Side-chain substitutions in a minibinder against peptide-methionine (R)-S-oxide reductase

The target was peptide-methionine (R)-S-oxide reductase from Actinomycetes.

Target sequence: MSNSYRKTTEAVERLTPDQHRVTQKDGTEPAFRNEYWDNHEAGLYVDIVSGQPLFSSTDKYDSGTGWPSFTKPVDTDAVTTTTDRKLFMRRTEVRSAGADSHLGHVFDDGPRDAGGQRYCMNSAALRFVPVADLDAEGYGEYRDLFAPVVDELTDTEPAETAPTETPTERDAS

Starting minibinder sequence: EEYTLNEVAEIIEYLSSEKKKKAKSEEEKKKVVEARRAFLLKASEYPDKVGGKEFVELILEVLR

This is the structural model for those sequences.
Amino acid sequence: MSNSYRKTTEAVERLTPDQHRVTQKDGTEPAFRNEYWDNHEAGLYVDIVSGQPLFSSTDKYDSGTGWPSFTKPVDTDAVTTTTDRKLFMRRTEVRSAGADSHLGHVFDDGPRDAGGQRYCMNSAALRFVPVADLDAEGYGEYRDLFAPVVDELTDTEPAETAPTETPTERDAS
Amino acid sequence: EEYTLNEVAEIIEYLSSEKKKKAKSEEEKKKVVEARRAFLLKASEYPDKVGGKEFVELILEVLR
Repeated sequence: MSNSYRKTTEAVERLTPDQHRVTQKDGTEPAFRNEYWDNHEAGLYVDIVSGQPLFSSTDKYDSGTGWPSFTKPVDTDAVTTTTDRKLFMRRTEVRSAGADSHLGHVFDDGPRDAGGQRYCMNSAALRFVPVADLDAEGYGEYRDLFAPVVDELTDTEPAETAPTETPTERDAS
Repeated sequence: EEYTLNEVAEIIEYLSSEKKKKAKSEEEKKKVVEARRAFLLKASEYPDKVGGKEFVELILEVLR
């Protein structure tokens, strides 16, 4: 049970200068000029350093800021937070729990019906894994996040429509 | 000169978040969100410092 994500020298050495500046030096990338600000594809966002799952497209929304924004992490222990002070600003910095990568900041101005939080993340700290690649890349346990709620009509002839809160794999296969 | 492009973007984000939280109507929130987007887009289009102090003073005037 030693599948914890961590920072390795090799992973840091593979980073581009921008990825290194963001994750290791707490940099911020330009709004509207980053890889994922307008990505609407379904999938998982993982730590570019460790591969730790951090955010799901199902929690992504258009904030209008020009950075990818999420209402929550994929798991509550995927990230850590700390108070940061810069100039006159007091903000809540978000880092990955495994590799301690700088990710961005969380604000409490997010959608109220989704918990009120806005995780404003740098794309350079993230790598996107489309749903189709989840199993091949070892993220199969997250596949259920993307299955729609479906009727279970395919299992029985007399079945009534039975809405499920959690998608079932029987129809997705 | 006084602020980098990235610092300006962070200031816009911070001030707009604070102003949005204080807004008392959906119309006021929409205006803050629209101003945030306009400022962030302007900053991204002119990476050679968007007027330094003058741009930051305008941000403060609108978002503070």

All structures and effects on binding described here were predicted by computation, and none was measured.

The first mutant, E13W+S44P, used the starting design as its template. In the binder's first helix, E13 lay against target W67, F107 and C120 and formed a salt bridge with R118; in the second, the backbone of S44 hydrogen-bonded to target R33. The modelled interaction became much weaker. The binder shifted, with W13 moving to target G64 and T65 and P44 meeting target P30 and R33. Either tryptophan's bulk or proline's disruption of the helix could have been responsible.

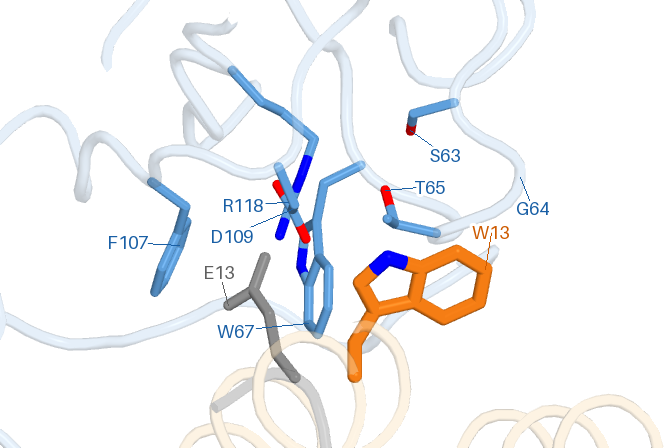
E13W, with the old side chain in gray, the new one in orange and target residues, including G64, T65, W67 and R118, in blue. Dashes in these pictures mark polar contacts in a single prediction; a bond that most other predictions lack is treated as absent in the text.

E1Q+I59V altered the binder's N-terminus and third helix, at positions without lasting target contact. The predicted interaction grew stronger, and this mutant became the template. Neither new residue engaged the target, so the contacts did not explain the gain.

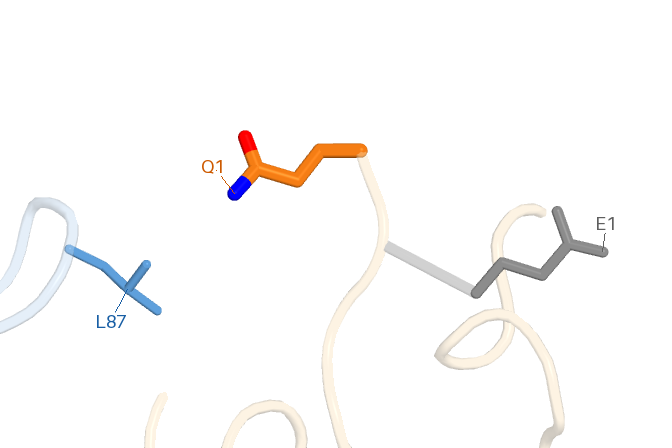
E1Q and target L87, with the previous binder superimposed on the new pose.

E10R+K30Y reversed the charge of E10, which hydrogen-bonded to target T28, touched M89 and formed salt bridges with K86 and R91. Binder K30 lay outside the interface. The modelled interaction weakened sharply. R10 bonded to target T28 and N122 and reached W67, but both salt bridges were gone and its charge sat near target R91. This basic patch probably favored an acidic partner, although K30Y was not tested separately.

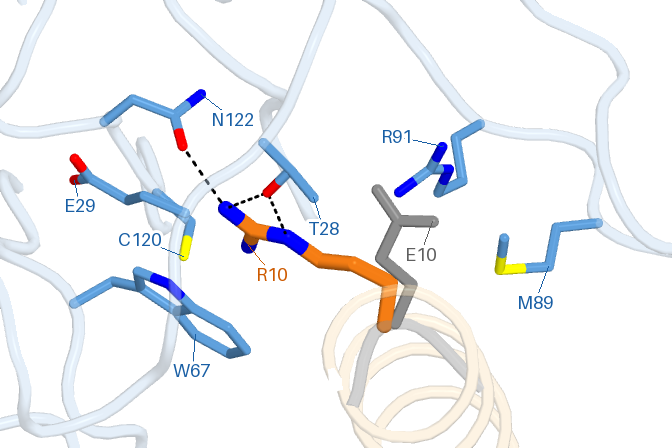
E10R among target T28, W67, R91 and N122.

E13Q+L15K neutralized the glutamate paired with target R118 and replaced a leucine resting on target F88. The strength of the predicted interaction was essentially unchanged, and the template was retained. Q13 stayed against target W67 and F107 and hydrogen-bonded to R118, suggesting that a similarly shaped amide could stand in for the carboxylate. K15 found no partner, and binder I11 and Y14 also left target F88, a loss perhaps offset by a new bond from Y14 to the backbone of target R90.

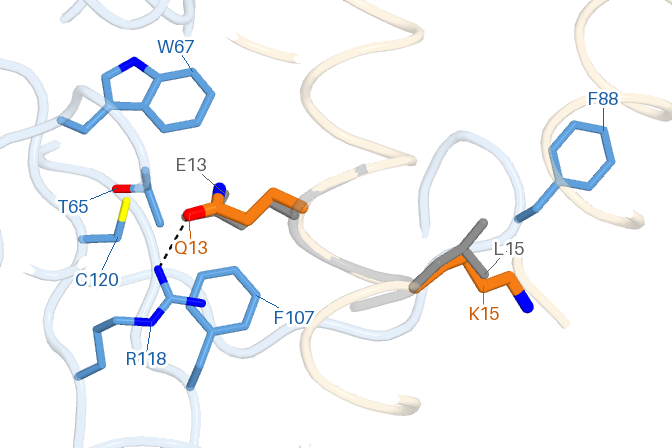
E13Q+L15K with target W67, F88, F107 and R118.

In K30M+R36L, only R36 had been at the interface, touching target T65 and forming a salt bridge with D109, though close to the like-charged R118. The result was a weaker modelled interaction. L36 merely grazed target T65, while binder K20 took up a salt bridge with target D109. Losing arginine's reach and charge plausibly cost more than was gained by relieving the repulsion.

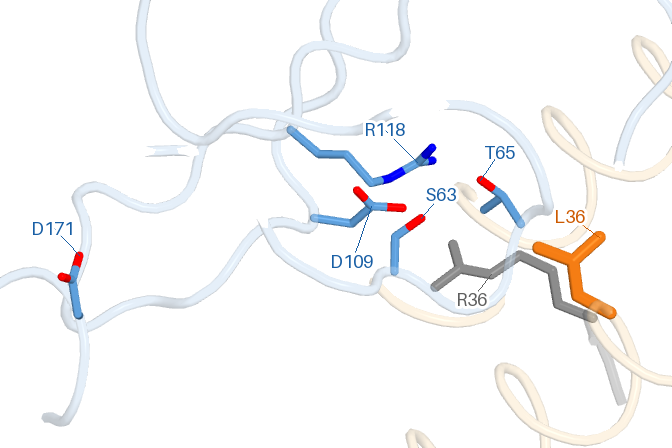
R36L near target T65, D109 and R118.

Y3F+K21D removed the hydroxyl from a loop tyrosine lying on target L87 and reversed the charge of a lysine paired with target D108. Predicted binding was far weaker. F3 lost its contact, and D21 paired with target R112 instead. An acid was probably a poor neighbor for target D108, but the loop substitution may have contributed too.

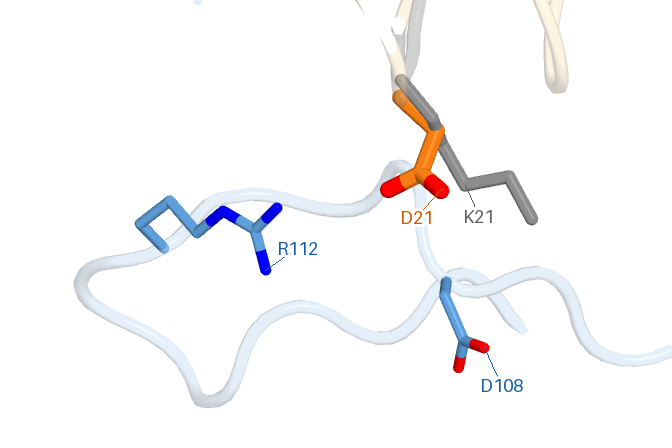
K21D with target D108 and R112.

E26D+L40F shortened a glutamate that only brushed target R112 and enlarged a leucine nestled among target A31, F32, T65 and W67. The modelled interaction lost strength. F40 kept the same neighbors and D26 remained peripheral, but binder Y3 and E7 separated from target L87, and binder R37 engaged target D62 and G64. The larger ring may have changed how the helices sat.

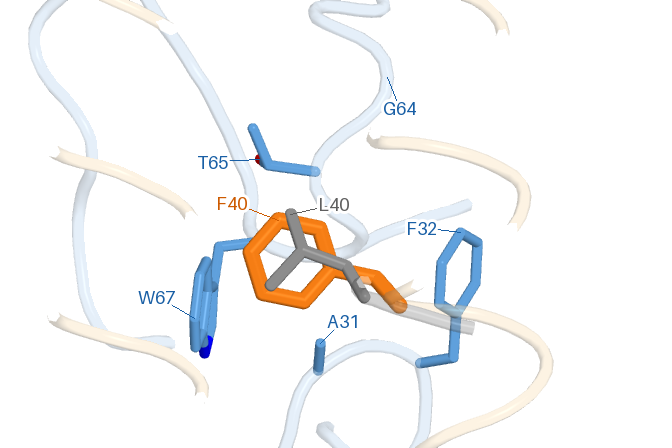
L40F among target A31, F32, T65 and W67.

The single substitution K21G removed the side chain that lay against target D108 and formed a salt bridge with it. The computed interaction became weaker. Glycine made no lasting contact and nothing else changed at the interface, which pointed to a useful role for the lysine, although glycine can also destabilize a helix.

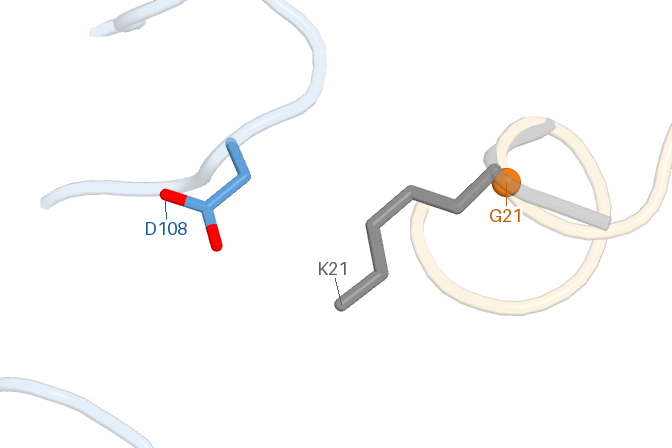
K21G beside target D108.

K21S+R37L replaced the same lysine along with an arginine at the fringe of target F32 and G64. A large drop in predicted binding followed. S21 scarcely reached target D108 and D109, whereas L37 settled against target F32 and G64. That added packing apparently could not make up for the missing lysine, and may itself have been unfavorable.

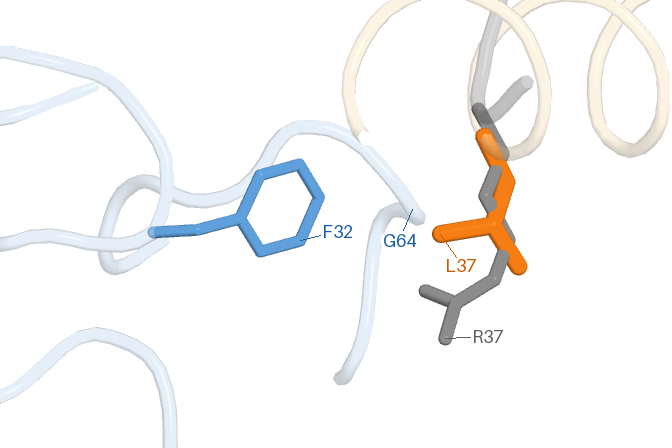
R37L beside target F32 and G64.

L5P placed proline near the start of the first helix, where leucine had no persistent target contact. The modelled interaction strengthened, and the substitution was carried into the template. P5 also stayed clear of the target, while binder S44 gained a hydrogen bond to the backbone of target A31. Proline is often accommodated in a helix's first turn and may have subtly adjusted the binder's seating.

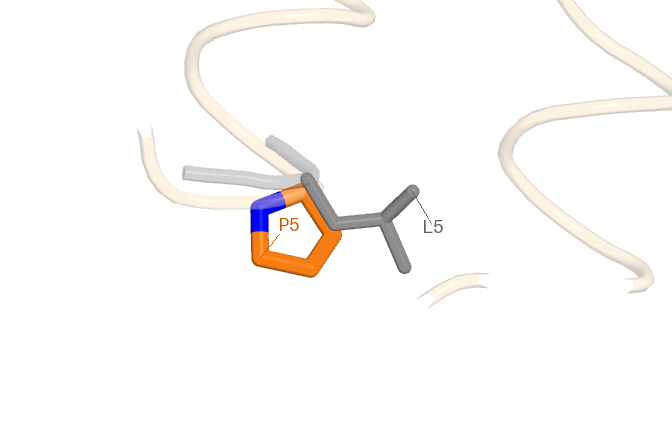
L5P, with no target residue near enough to be shown.

N6Y+E13F introduced aromatic rings in place of N6, which hydrogen-bonded to the backbone of target T28, and E13, the partner of target R118. The predicted interaction was much weaker. The binder could not be placed reliably, so no new contacts could be assigned. As with E13W, a ring may have fitted poorly at position 13, but neither mutant isolated that effect.

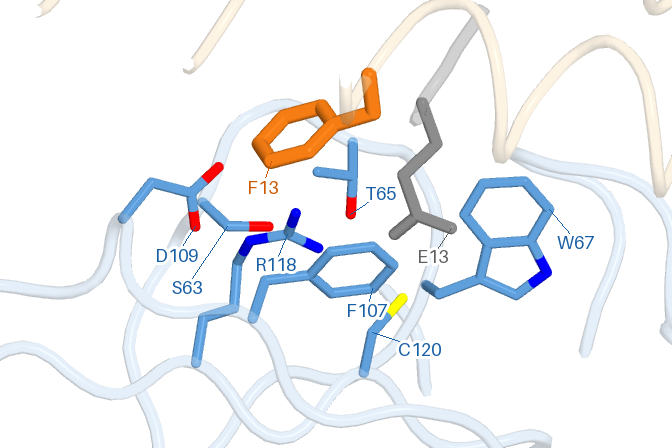
E13F with target W67, F107, R118 and C120.

K42F+A43V made two second-helix positions more hydrophobic, neither of them in steady contact with the target. This gave a stronger modelled interaction and a new template. F42 and V43 likewise remained outside the interface. Better packing within the binder was a possible cause, though the contacts offered no explanation.

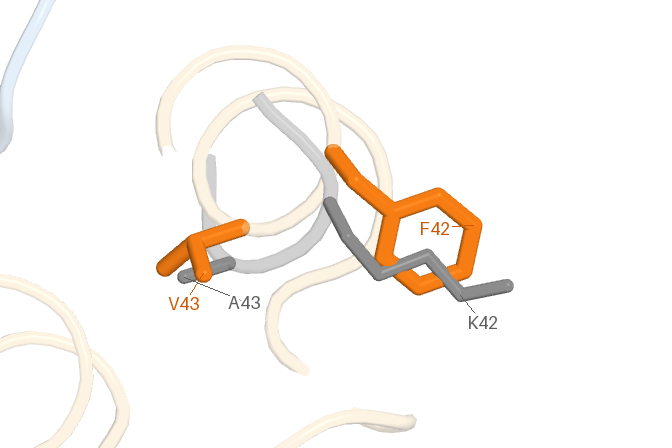
K42F+A43V, with no target residue within drawing range.

N6H+S17W enlarged two residues that hydrogen-bonded to the target, at the T28 backbone and at D109 respectively. Predicted binding held about level, and neither substitution was kept. H6 preserved its bond and reached target R21 and P30, while W17 lay across target F107, D108 and D109 and bonded to D108. These gains may have been balanced by losses nearby, including the packing of binder K21 against target D108.

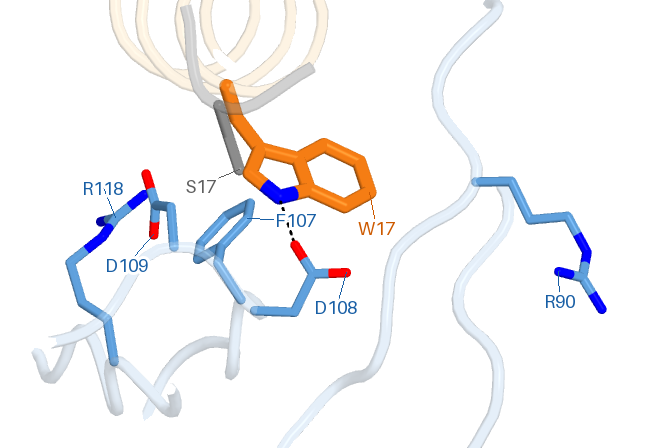
S17W with target F107, D108 and D109.

E13K+Y14H reversed the charge facing target R118 and shrank a tyrosine that rested on target F88, M89 and R91. The modelled interaction weakened greatly. K13 still touched target W67 and F107 but had no salt bridge, and H14 retained only target M89. Both the unsuitable charge and the reduced aromatic surface were plausible causes.

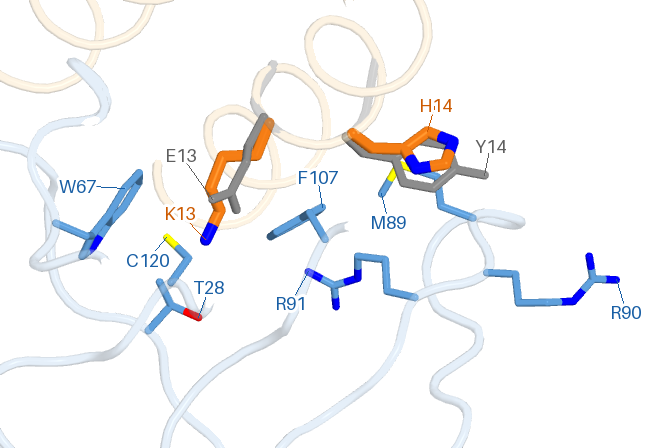
E13K+Y14H with target W67, M89, R91 and F107.

R37M removed the charge from the arginine bordering target F32 and G64. It made no appreciable difference to the predicted interaction and was not adopted. Methionine skimmed the same residues, suggesting that the charge contributed little.

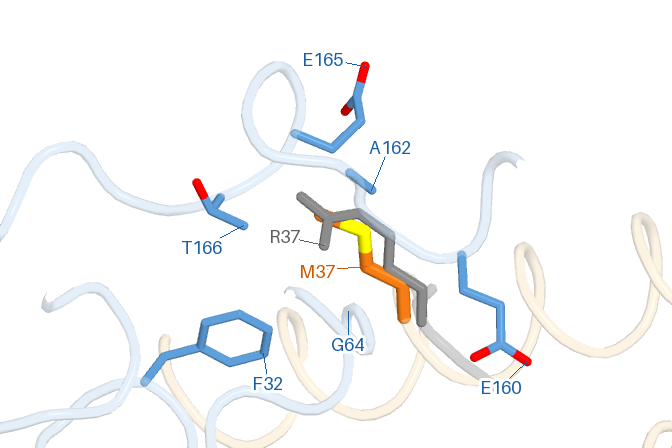
R37M near target F32 and G64.

E13T+K20R shortened the glutamate spanning target W67, F107, R118 and C120 and exchanged a lysine bonded to the backbone of target D109. The computed interaction came out weaker. T13 held only target F107, and R20 made just glancing contact with target D109. Threonine was probably too short to reach the target arginine as glutamate and glutamine had, though losing the lysine's bond may also have mattered.

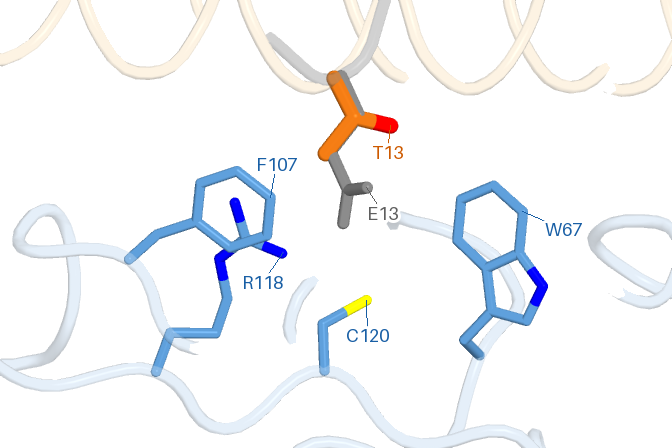
E13T among target W67, F107, R118 and C120.

V8T+E61R changed residues in the first and third helices that had no regular target partners. The modelled interaction stayed much the same, and the template stood. Neither T8 nor R61 engaged the target, consistent with tolerant positions away from the interface.

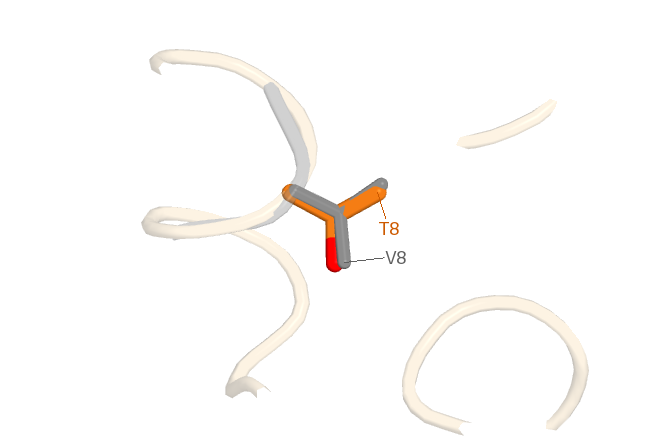
V8T, with no target residue close enough to appear.

K21R+R37E exchanged the lysine paired with target D108 for another base and reversed the charge bordering target F32 and G64. Predicted binding was comparable to that of the template, which was kept. R21 only brushed target D108, and E37 rested on target G64. Given the glycine, serine and aspartate mutants, a long, positive side chain at position 21 may have mattered more than a fixed salt bridge, unless E37 compensated.

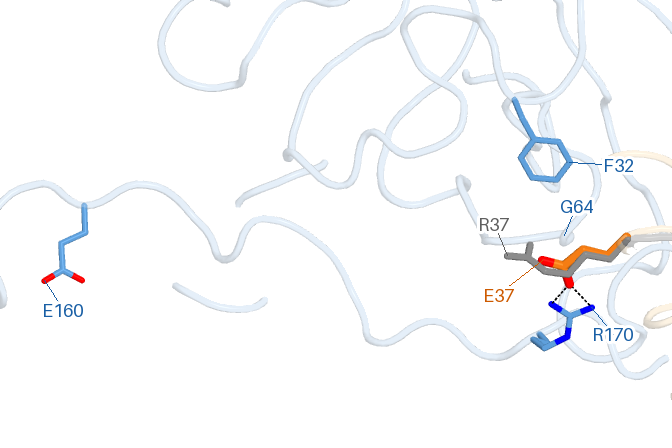
R37E near target F32 and G64.

The best design overall was E1Q+L5P+K42F+A43V+I59V, with a confidently modelled interface and a far stronger predicted interaction than the starting design.

Final sequence: QEYTPNEVAEIIEYLSSEKKKKAKSEEEKKKVVEARRAFLLFVSEYPDKVGGKEFVELVLEVLR

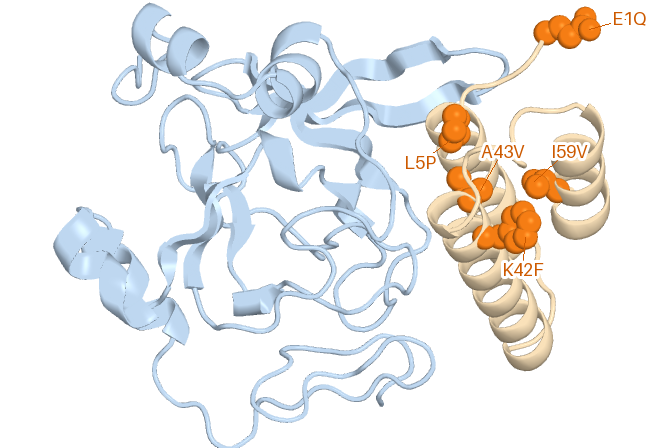
The final complex, with the target in pale blue, the binder in pale orange and the substituted side chains as orange spheres.

The predictions favored preserving the interface while adjusting the scaffold, since no retained substitution made steady target contact. On the binder's first helix, they favored an acid at position 10 for target K86 and R91, glutamate or glutamine at 13 for target W67, F107 and R118, tyrosine at 14 against target M89 and R91, and a long basic residue at 21 near target D108. On the second, they favored arginine at 36 for target D109 and leucine at 40 against target F32, T65 and W67. Binder positions 6, 15, 17 and 37 accepted some variation.

The substitutions to avoid, inferred mostly from double mutants, were those that accompanied weaker predicted binding: a positive charge at 10 or 13, an aromatic or short side chain at 13, histidine at 14, a small or acidic residue at 21, leucine at 36, phenylalanine at 40 and proline at 44.